Designing a minibinder for a Planctomycetota secreted protein with an endonuclease/exonuclease/phosphatase domain

Target: MTLSRRCFCGAVGAGIASANLSLFANNQTSKPLRVVAYNIYKLTGWPSQSPLAQQAVARGQMANRLAMELALYDPDIINFSESPPENLTKEVAKLLGMNHVRFPSGGHWPGTLLSKSKILESQNAPMNGDRPRDLFTRHWGRALVELPGDEPLVVHSAHLFPTPDPAVRLREIRAMIESMKSDFDSGRSMLLIGDLNHSPGTDEYKLWIDAGWMDTFAEVGADNGFTFKADHPEWRIDYIFAAGPIAKRVSESRPLFDGAFRLNSDDEKSFALSDHLPQLAVFDSVSR

Starting binder: MDEEFEELYEVLKDLVESYLNGDNGFTEAARKIIKIMRKMRKNSKEYRESLQKFIREFRFFIN

The predicted pose of the binder on its target:
Amino acid sequence: MTLSRRCFCGAVGAGIASANLSLFANNQTSKPLRVVAYNIYKLTGWPSQSPLAQQAVARGQMANRLAMELALYDPDIINFSESPPENLTKEVAKLLGMNHVRFPSGGHWPGTLLSKSKILESQNAPMNGDRPRDLFTRHWGRALVELPGDEPLVVHSAHLFPTPDPAVRLREIRAMIESMKSDFDSGRSMLLIGDLNHSPGTDEYKLWIDAGWMDTFAEVGADNGFTFKADHPEWRIDYIFAAGPIAKRVSESRPLFDGAFRLNSDDEKSFALSDHLPQLAVFDSVSR
Amino acid sequence: MDEEFEELYEVLKDLVESYLNGDNGFTEAARKIIKIMRKMRKNSKEYRESLQKFIREFRFFIN
């Protein structure tokens, strides 16, 4: 620990508080939009057999650990796949000062969308409970989110079927694209965020691209972009896609292979928050 | 930049130590730390790395 508390605490503490209030008054006109996709493994920590992860769970620390790590990135929108029980997601949202909605699962893997801005509408998809038994057993939902200084943002939150055989995912994707036609026709800014369980270059991936979605990582990312697994990432299966005017604002997209998001095999005290890494995308607030 | 982060880090450490002395409990201390982190508007790589180092040491103090 190398902090020098004596000088900095006295002077900076008071100065930071005053400056922070001033910055909050100005921030909405110049700040980028920061978006995170994160399959959080029901917030049980990873590997599931880690005594450290099990201890943190038993001590009720996981919501705080997740919120502390995510707060470092100042996210405006977060999408969780494999959400824990609702009380824990409400606590994470409270800690981060974010609104939230839940997308119930067709099975046991609900989604959650968090947003600093107001969530104006949300719908669990497919609508009205006419879900085929073998589709969307994880989740798919749609929300309308305030976008400061602009038209509201359409957000699709998804976690697709996880098997090697793509047949179910292809049916899920085709149903989603059909549902999205009116969104595309509206010309609104849109995001698709989640664990899509397929790699680039697959038939699933092509369907998104052909429908008009832009892969933020493919557009501006560097390196491999792998989001899975948190110890030794080898697959890119978590995405933030964009369409409409916001797609032109993307400036950064990368997995977060840092801190508690990763399992550091060189650190005996390490466990990861999930077997996935979060994916970050940043959209500048530049207007045309 | 290193000096600013070191002194702010000491403020955060003092809040953790107040928690460890049993006055607020883990959840309340974590809430205060997150609030301070949200007010710090620097998004540089150095800023994030310094706070991640702090969060790792915070876990040391509470475990």
């Amino acid at each position: 620990m190398t902090l020098s508390r004596r000088c900095f605490c006295g002077a900076v503490g008071a100065g930071i508080a005053s400056a922070n209030l001033s910055l909050f008054a100005n921030n909405q006109t110049s700040k980028p939009l920061r978006v995170v996709a994160y399959n959080i493994y029901k917030l049980t920590g990873w590997p599931s057999q880690s005594p450290l992860a099990q201890q943190a769970v038993a001590r009720g620390q996981m919501a705080n650990r997740l919120a502390m790590e995510l707060a470092l990135y100042d996210p405006d929108i977060i999408n969780f796949s494999e959400s824990p029980p609702e009380n824990l997601t409400k606590e994470v949202a409270k800690l981060l000062g974010m609104n939230h909605v839940r997308f119930p699962s067709g099975g046991h893997w609900p989604g959650t969308l968090l947003s600093k801005s107001k969530i104006l509408e949300s719908q669990n998809a497919p609508m009205n409970g006419d879900r085929p038994r073998d589709l969307f057993t994880r989740h798919w939902g749609r929300a309308l989110v305030e976008l400061p200084g602009d038209e509201p943002l359409v957000v699709h939150s998804a976690h697709l079927f996880p098997t090697p055989d793509p047949a179910v995912r292809l049916r899920e994707i085709r149903a989603m694209i059909e549902s999205m036609k009116s969104d595309f026709d509206s010309g609104r800014s849109m995001l698709l965020i989640g664990d899509l369980n397929h790699s680039p270059g697959t038939d699933e991936y092509k369907l998104w691209i052909d429908a008009g979605w832009m892969d933020t990582f493919a557009e501006v990312g560097a390196d491999n972009g792998f989001t899975f697994k948190a110890d030794h990432p080898e697959w890119r299966i978590d995405y933030i896609f964009a369409a409409g005017p916001i797609a032109k604002r993307v400036s950064e997209s990368r997995p977060l292979f840092d801190g508690a998001f990763r399992l550091n095999s060189d650190d005996e005290k390490s466990f990861a928050l999930s077997d996935h890494l979060p994916q970050l995308a940043v959209f500048d607030s530049v207007s045309r | 930049m290193d000096e600013e982060f070191e002194e702010l880090y000491e403020v955060l450490k003092d809040l953790v130590e107040s928690y460890l002395n049993g006055d607020n409990g883990f959840t309340e201390a974590a809430r205060k730390i997150i609030k301070i982190m949200r007010k710090m508007r620097k998004n540089s790589k150095e800023y994030r790395e310094s706070l991640q180092k702090f969060i790792r040491e915070f876990r040391f103090f509470i475990n």

Every structure and outcome here is computed, with no laboratory measurement behind it.

Problem: The starting binder is our template, the design to beat. Its E10 forms a salt bridge with target R5, and its Q52 touches target L72 and hydrogen-bonds to Y73. Do the mutations E10Y and Q52T help or hurt predicted binding?

Solution: Neither. Both polar links vanish while T52 keeps L72, suggesting that the links are dispensable. The template stays.

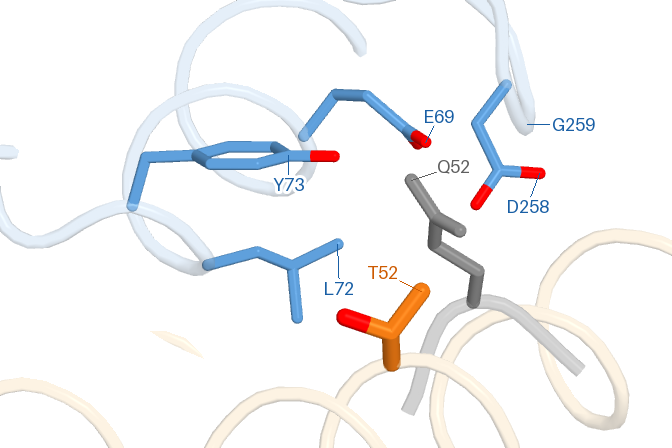
Q52T near target L72 and Y73, with the old side chain gray, the new one orange and target residues blue. Each close-up shows one of several predicted models, with close polar atoms joined by dashes; a bond that most other predictions lack is treated as absent in the text.

Problem: Binder F26 rests against target Q61, while E7 and R41 have no steady partners. Is predicted binding preserved with E7R, F26L and R41A?

Solution: No, it is reduced, and the binder cannot be placed reliably. Losing the aromatic ring may matter, but no mutation is isolated.

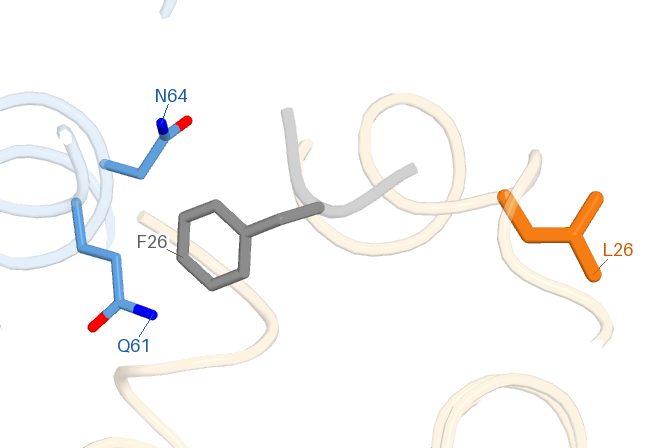
F26L near target Q61 and N64.

Problem: Binder A30 sits against target N64. What is the predicted effect of A30H?

Solution: Negative. No dependable complex emerges, probably because histidine is too bulky for this spot.

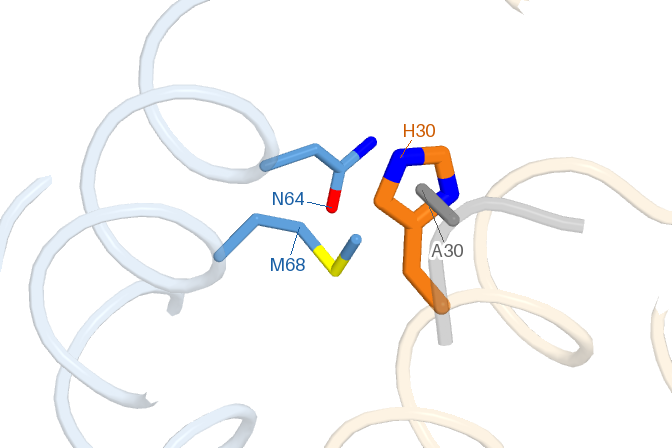
A30H near target N64 and M68.

Problem: Binder T27 grazes target N64. Is a colleague right to expect poorer binding from T27A?

Solution: No, predicted binding is stronger, and this becomes the template. A27 still grazes N64, and the binder shifts, parting its R48 from target R34. The contacts offer no clear explanation, though alanine may steady the helix.

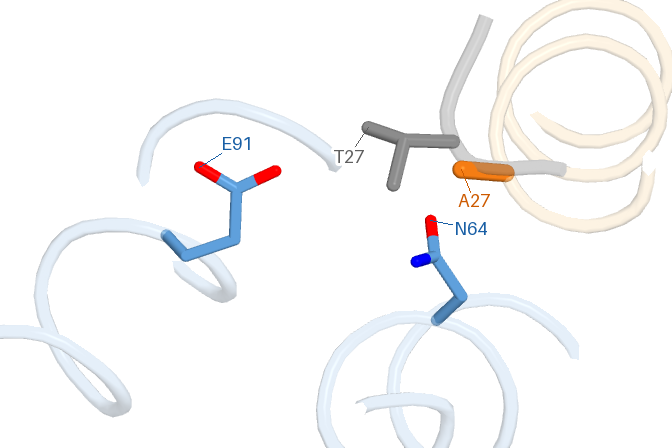
T27A near target N64 and E91.

Problem: Binder E49 has no steady partner, F58 lies against target M68, and R59 brushes target R65, E69, G259 and A260. Do E49R, F58L and R59Y hurt or help?

Solution: They help predicted binding greatly, and all are carried forward. Y59 presses against R65 and M68 and hydrogen-bonds to E69, while L58 only skims M68 and R49 stays free. Tyrosine plausibly suits this mixed greasy and charged patch without repelling R65, though the mutations share the credit.

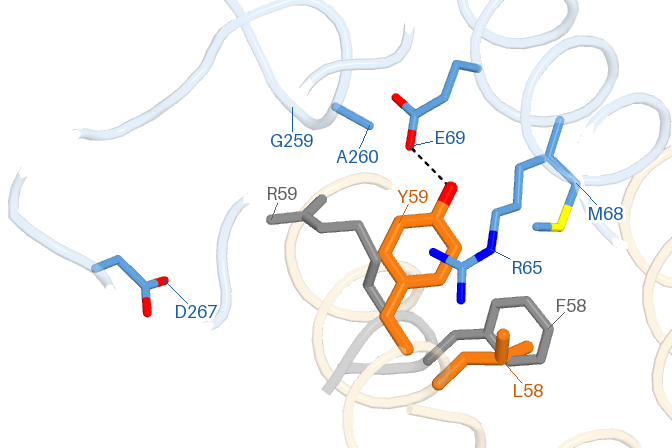
R59Y and F58L near target R65, M68 and E69.

Problem: Binder R31 touches target L95, I34 nestles among target A67, M68, A71 and L95, and K42 is free. Does predicted binding survive R31Y, I34L and K42R?

Solution: No, it falls sharply. R42 reaches target A71, L72 and D74, but L34 loses A71, Y31 only brushes K94 and L95, and binder Y59 loses its hydrogen bond. The new contacts may come at the cost of a poorer overall fit.

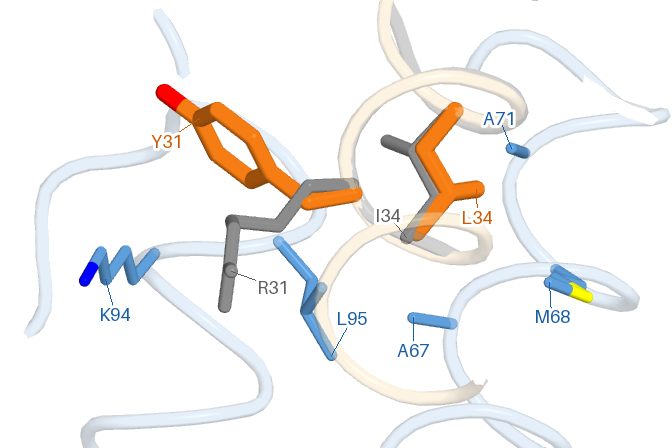
I34L and R31Y near target A67, M68, A71 and L95.

Problem: Binder K45 makes no lasting target contact. What effect is expected from K45D?

Solution: Neutral. D45 also finds no partner, which probably explains why reversing the charge is tolerated. We keep the template.

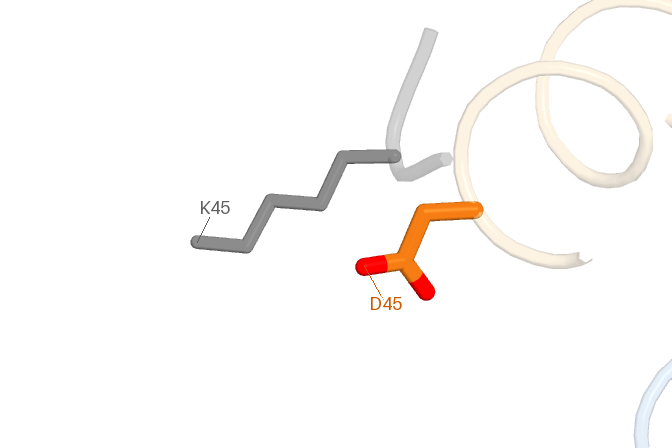
K45D, with no target residue close enough to draw.

Problem: Binder F26 now covers target Q61, N64, R65 and M68. Binder L58 skims M68, and Y59 engages R65, M68 and E69. Would you agree that F26S, L58Y and Y59E should weaken binding?

Solution: Yes, predicted binding is far weaker. S26 merely grazes N64, Y58 meets M68, and E59 forms a salt bridge with R65. Those gains apparently cannot replace the rings at 26 and 59.

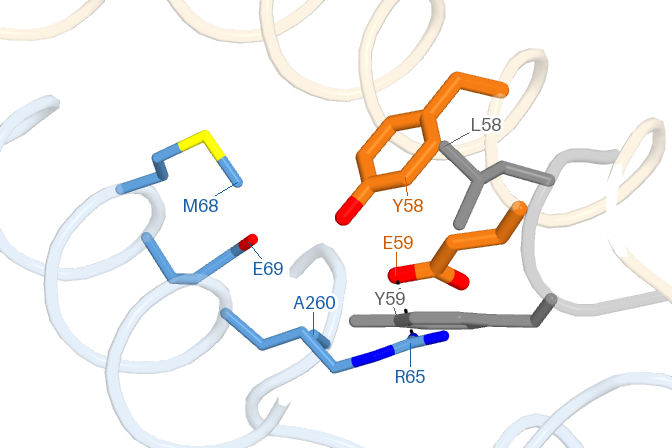
Y59E and L58Y near target R65, M68 and E69.

Problem: Binder R48 leans on target L72 and Y73, close to the like charges of target R34 and R254. Does R48M hurt or help?

Solution: It hurts badly in the prediction. M48 keeps L72 and Y73 and removes the apparent repulsion, but the binder shifts. The contacts do not explain the loss, so nearby like charges are not necessarily a defect.

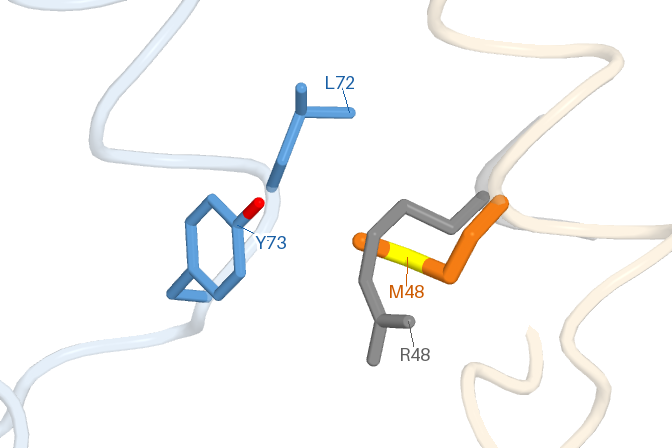
R48M near target L72 and Y73.

Problem: Binder K42 is free, and I55 touches target L72. Is modelled binding preserved with K42E and I55V?

Solution: No, it drops steeply, leaving no trustworthy placement. Valine may be too short, or glutamate unwelcome near target D74.

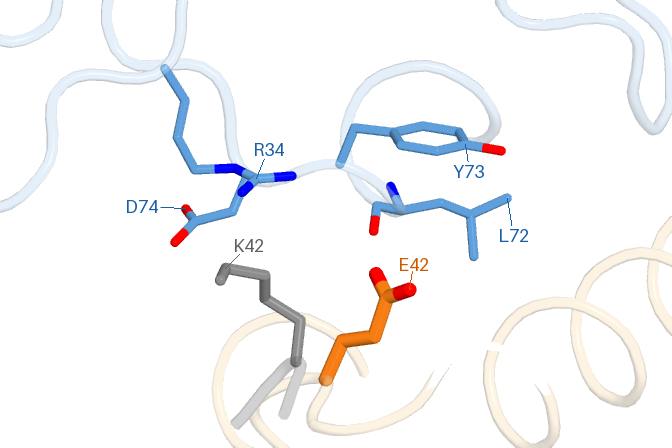
K42E near target L72, Y73 and D74.

Problem: Binder R31 touches target L95, L51 and Q52 touch target L72, and Q52 hydrogen-bonds to target Y73. What is the predicted effect of R31Q, L51V and Q52H?

Solution: Neutral, so the template stands. The replacements keep those contacts and H52 adds target D258 and G259, while binder I55 loses L72. These positions seem to allow some latitude.

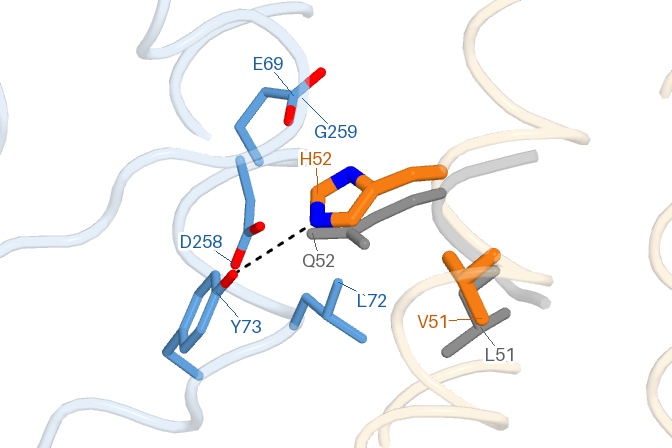
Q52H and L51V near target L72, Y73 and D258.

Problem: Binder F26 spans target Q61, N64, R65 and M68, R31 meets target L95, and R38 brushes target L95, L96 and G97. Is it fair to expect worse from F26L, R31Y and R38Y?

Solution: Yes, predicted binding is much worse, with no reliable docking. F26L and R31Y have each appeared in another weaker variant, making both suspects, though neither is tested alone.

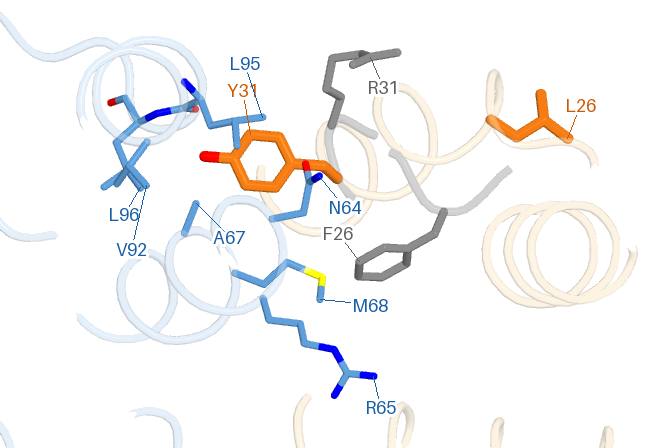
R31Y and F26L near target N64, M68 and L95.

Problem: Binder R31 meets target L95, and Y59 engages target R65, M68 and E69. Binder I62 touches R65 and makes a backbone hydrogen bond to target R59. Do R31Q, Y59A and I62V help or hurt?

Solution: They hurt predicted binding severely. Q31 keeps L95, but A59 only grazes R65, and V62 just brushes target R59 and Q61. Since R31Q was tolerated earlier, the missing tyrosine is a likely cause, with I62V possibly contributing.

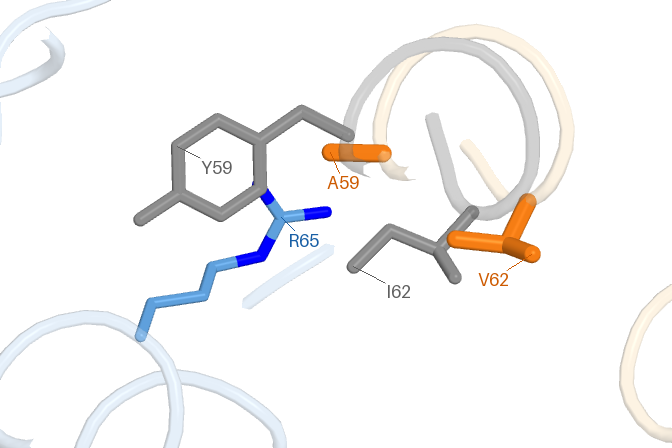
Y59A and I62V near target R65.

Problem: Binder R38 lightly touches target L95, L96 and G97, and L58 skims target M68. Does predicted binding hold up under R38F and L58P?

Solution: No, it is greatly reduced, and the binder's position becomes uncertain. Proline probably disrupts the third helix, though R38F may also cost something.

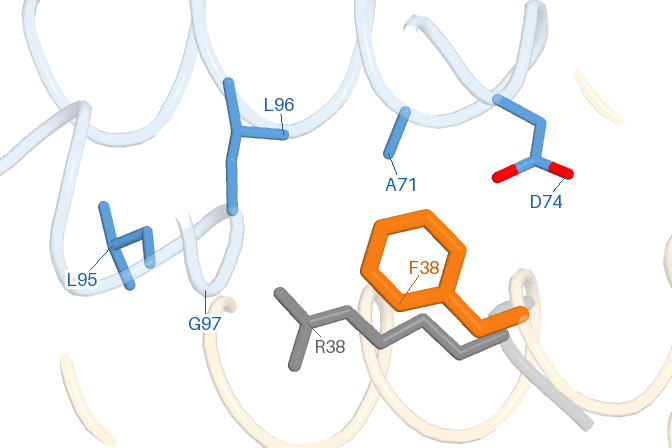
R38F near target L95, L96 and G97.

Problem: Binder I34 contacts target A67, M68, A71 and L95, and M37 contacts target A71 and L72. What effect do you predict for I34V with M37I?

Solution: Positive in the model, and this is the new template. V34 keeps A67 and M68, and I37 keeps A71 and L72. Compact branched side chains may fit this hydrophobic surface better, though the contacts alone do not show why.

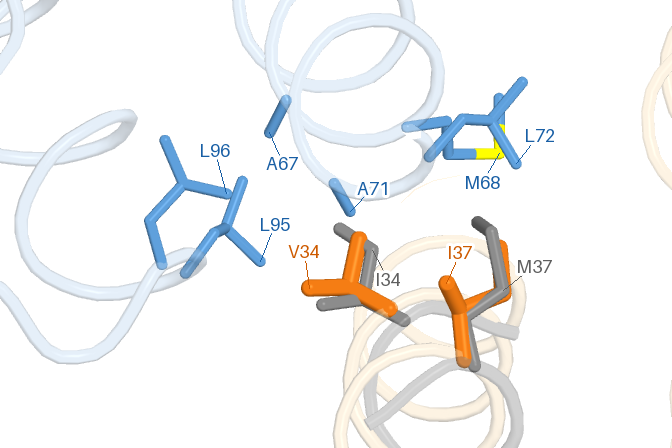
I34V and M37I near target A67, M68, A71 and L72.

Problem: Binder Q52 touches target L72 and now hydrogen-bonds to target D258, while the backbone of I62 bonds to target R59. A colleague expects Q52K with I62Y to bind more poorly. Do you?

Solution: The prediction agrees, by a wide margin. K52 gains a salt bridge with D258 and a hydrogen bond to target Y73, and Y62 keeps the backbone bond. Binder N63 loses its hydrogen bond to target R65, but the contacts hardly account for so large a drop.

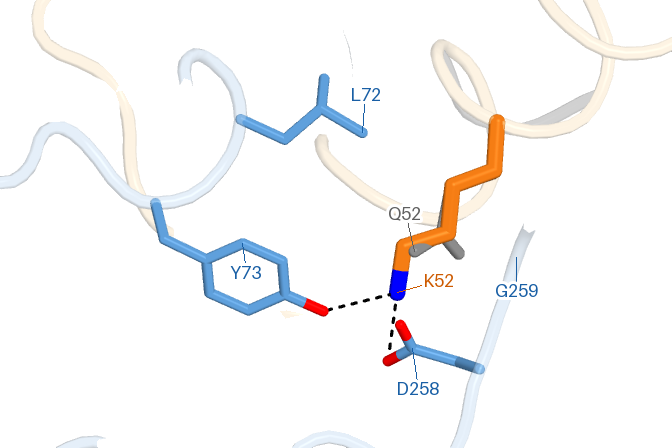
Q52K near target L72, Y73 and D258.

Problem: Binder I33 rests on target M68, while I36 and K45 have no steady partners. Do I33V, I36K and K45D hurt or help?

Solution: They hurt predicted binding considerably. V33 keeps M68, K36 stays free, and D45 pairs with target R254 but nears E252. Binder Q52 loses its bond to D258. K45D alone was harmless in an earlier template, so losing the isoleucines may unsettle the binder's core.

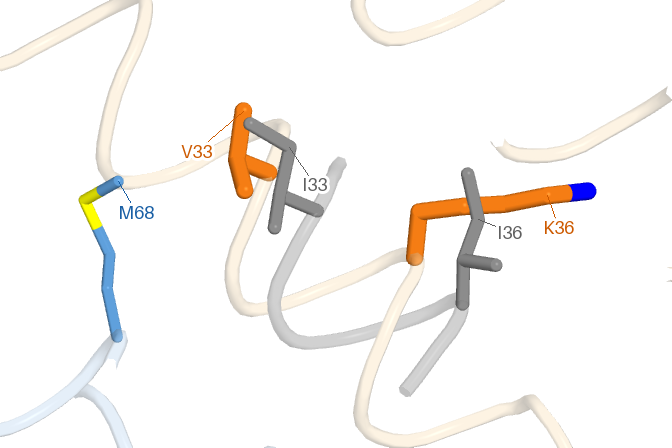
I33V and I36K near target M68.

The best design carries T27A, I34V, M37I, E49R, F58L and R59Y, and is predicted to bind far better than the start.

Final binder: MDEEFEELYEVLKDLVESYLNGDNGFAEAARKIVKIIRKMRKNSKEYRRSLQKFIRELYFFIN

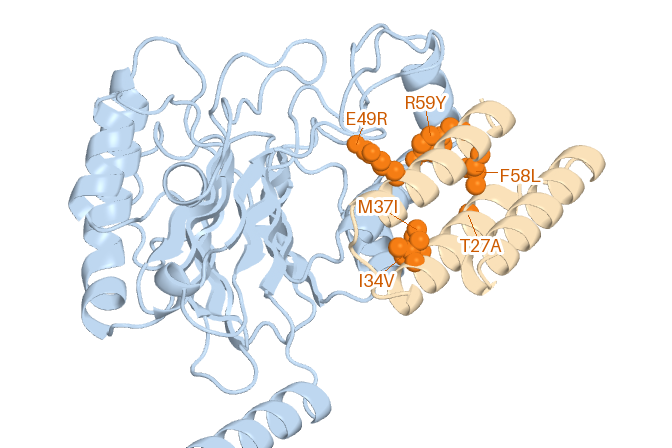
The final complex, with the target pale blue, the binder pale orange and the changed side chains as orange spheres.

What does this target want? The predictions favor hydrophobic cover for its helix around M68, A71 and L72, supplied by binder I33, V34, I37, L51 and I55. They favor aromatic rings near target R65 and M68: phenylalanine at binder position 26, and at 59 a tyrosine that also bonds to target E69. Near target N64, they favor small alanines at binder positions 27 and 30. At the rim, they favor keeping binder R48 against target L72 and Y73, while 52 tolerates threonine or histidine.

The predictions discourage bulk at 30 and methionine at 48. Less certainly, because these mutations come in groups, they discourage aromatics at 31 and 38, proline at 58, and trading hydrophobic contact for salt bridges.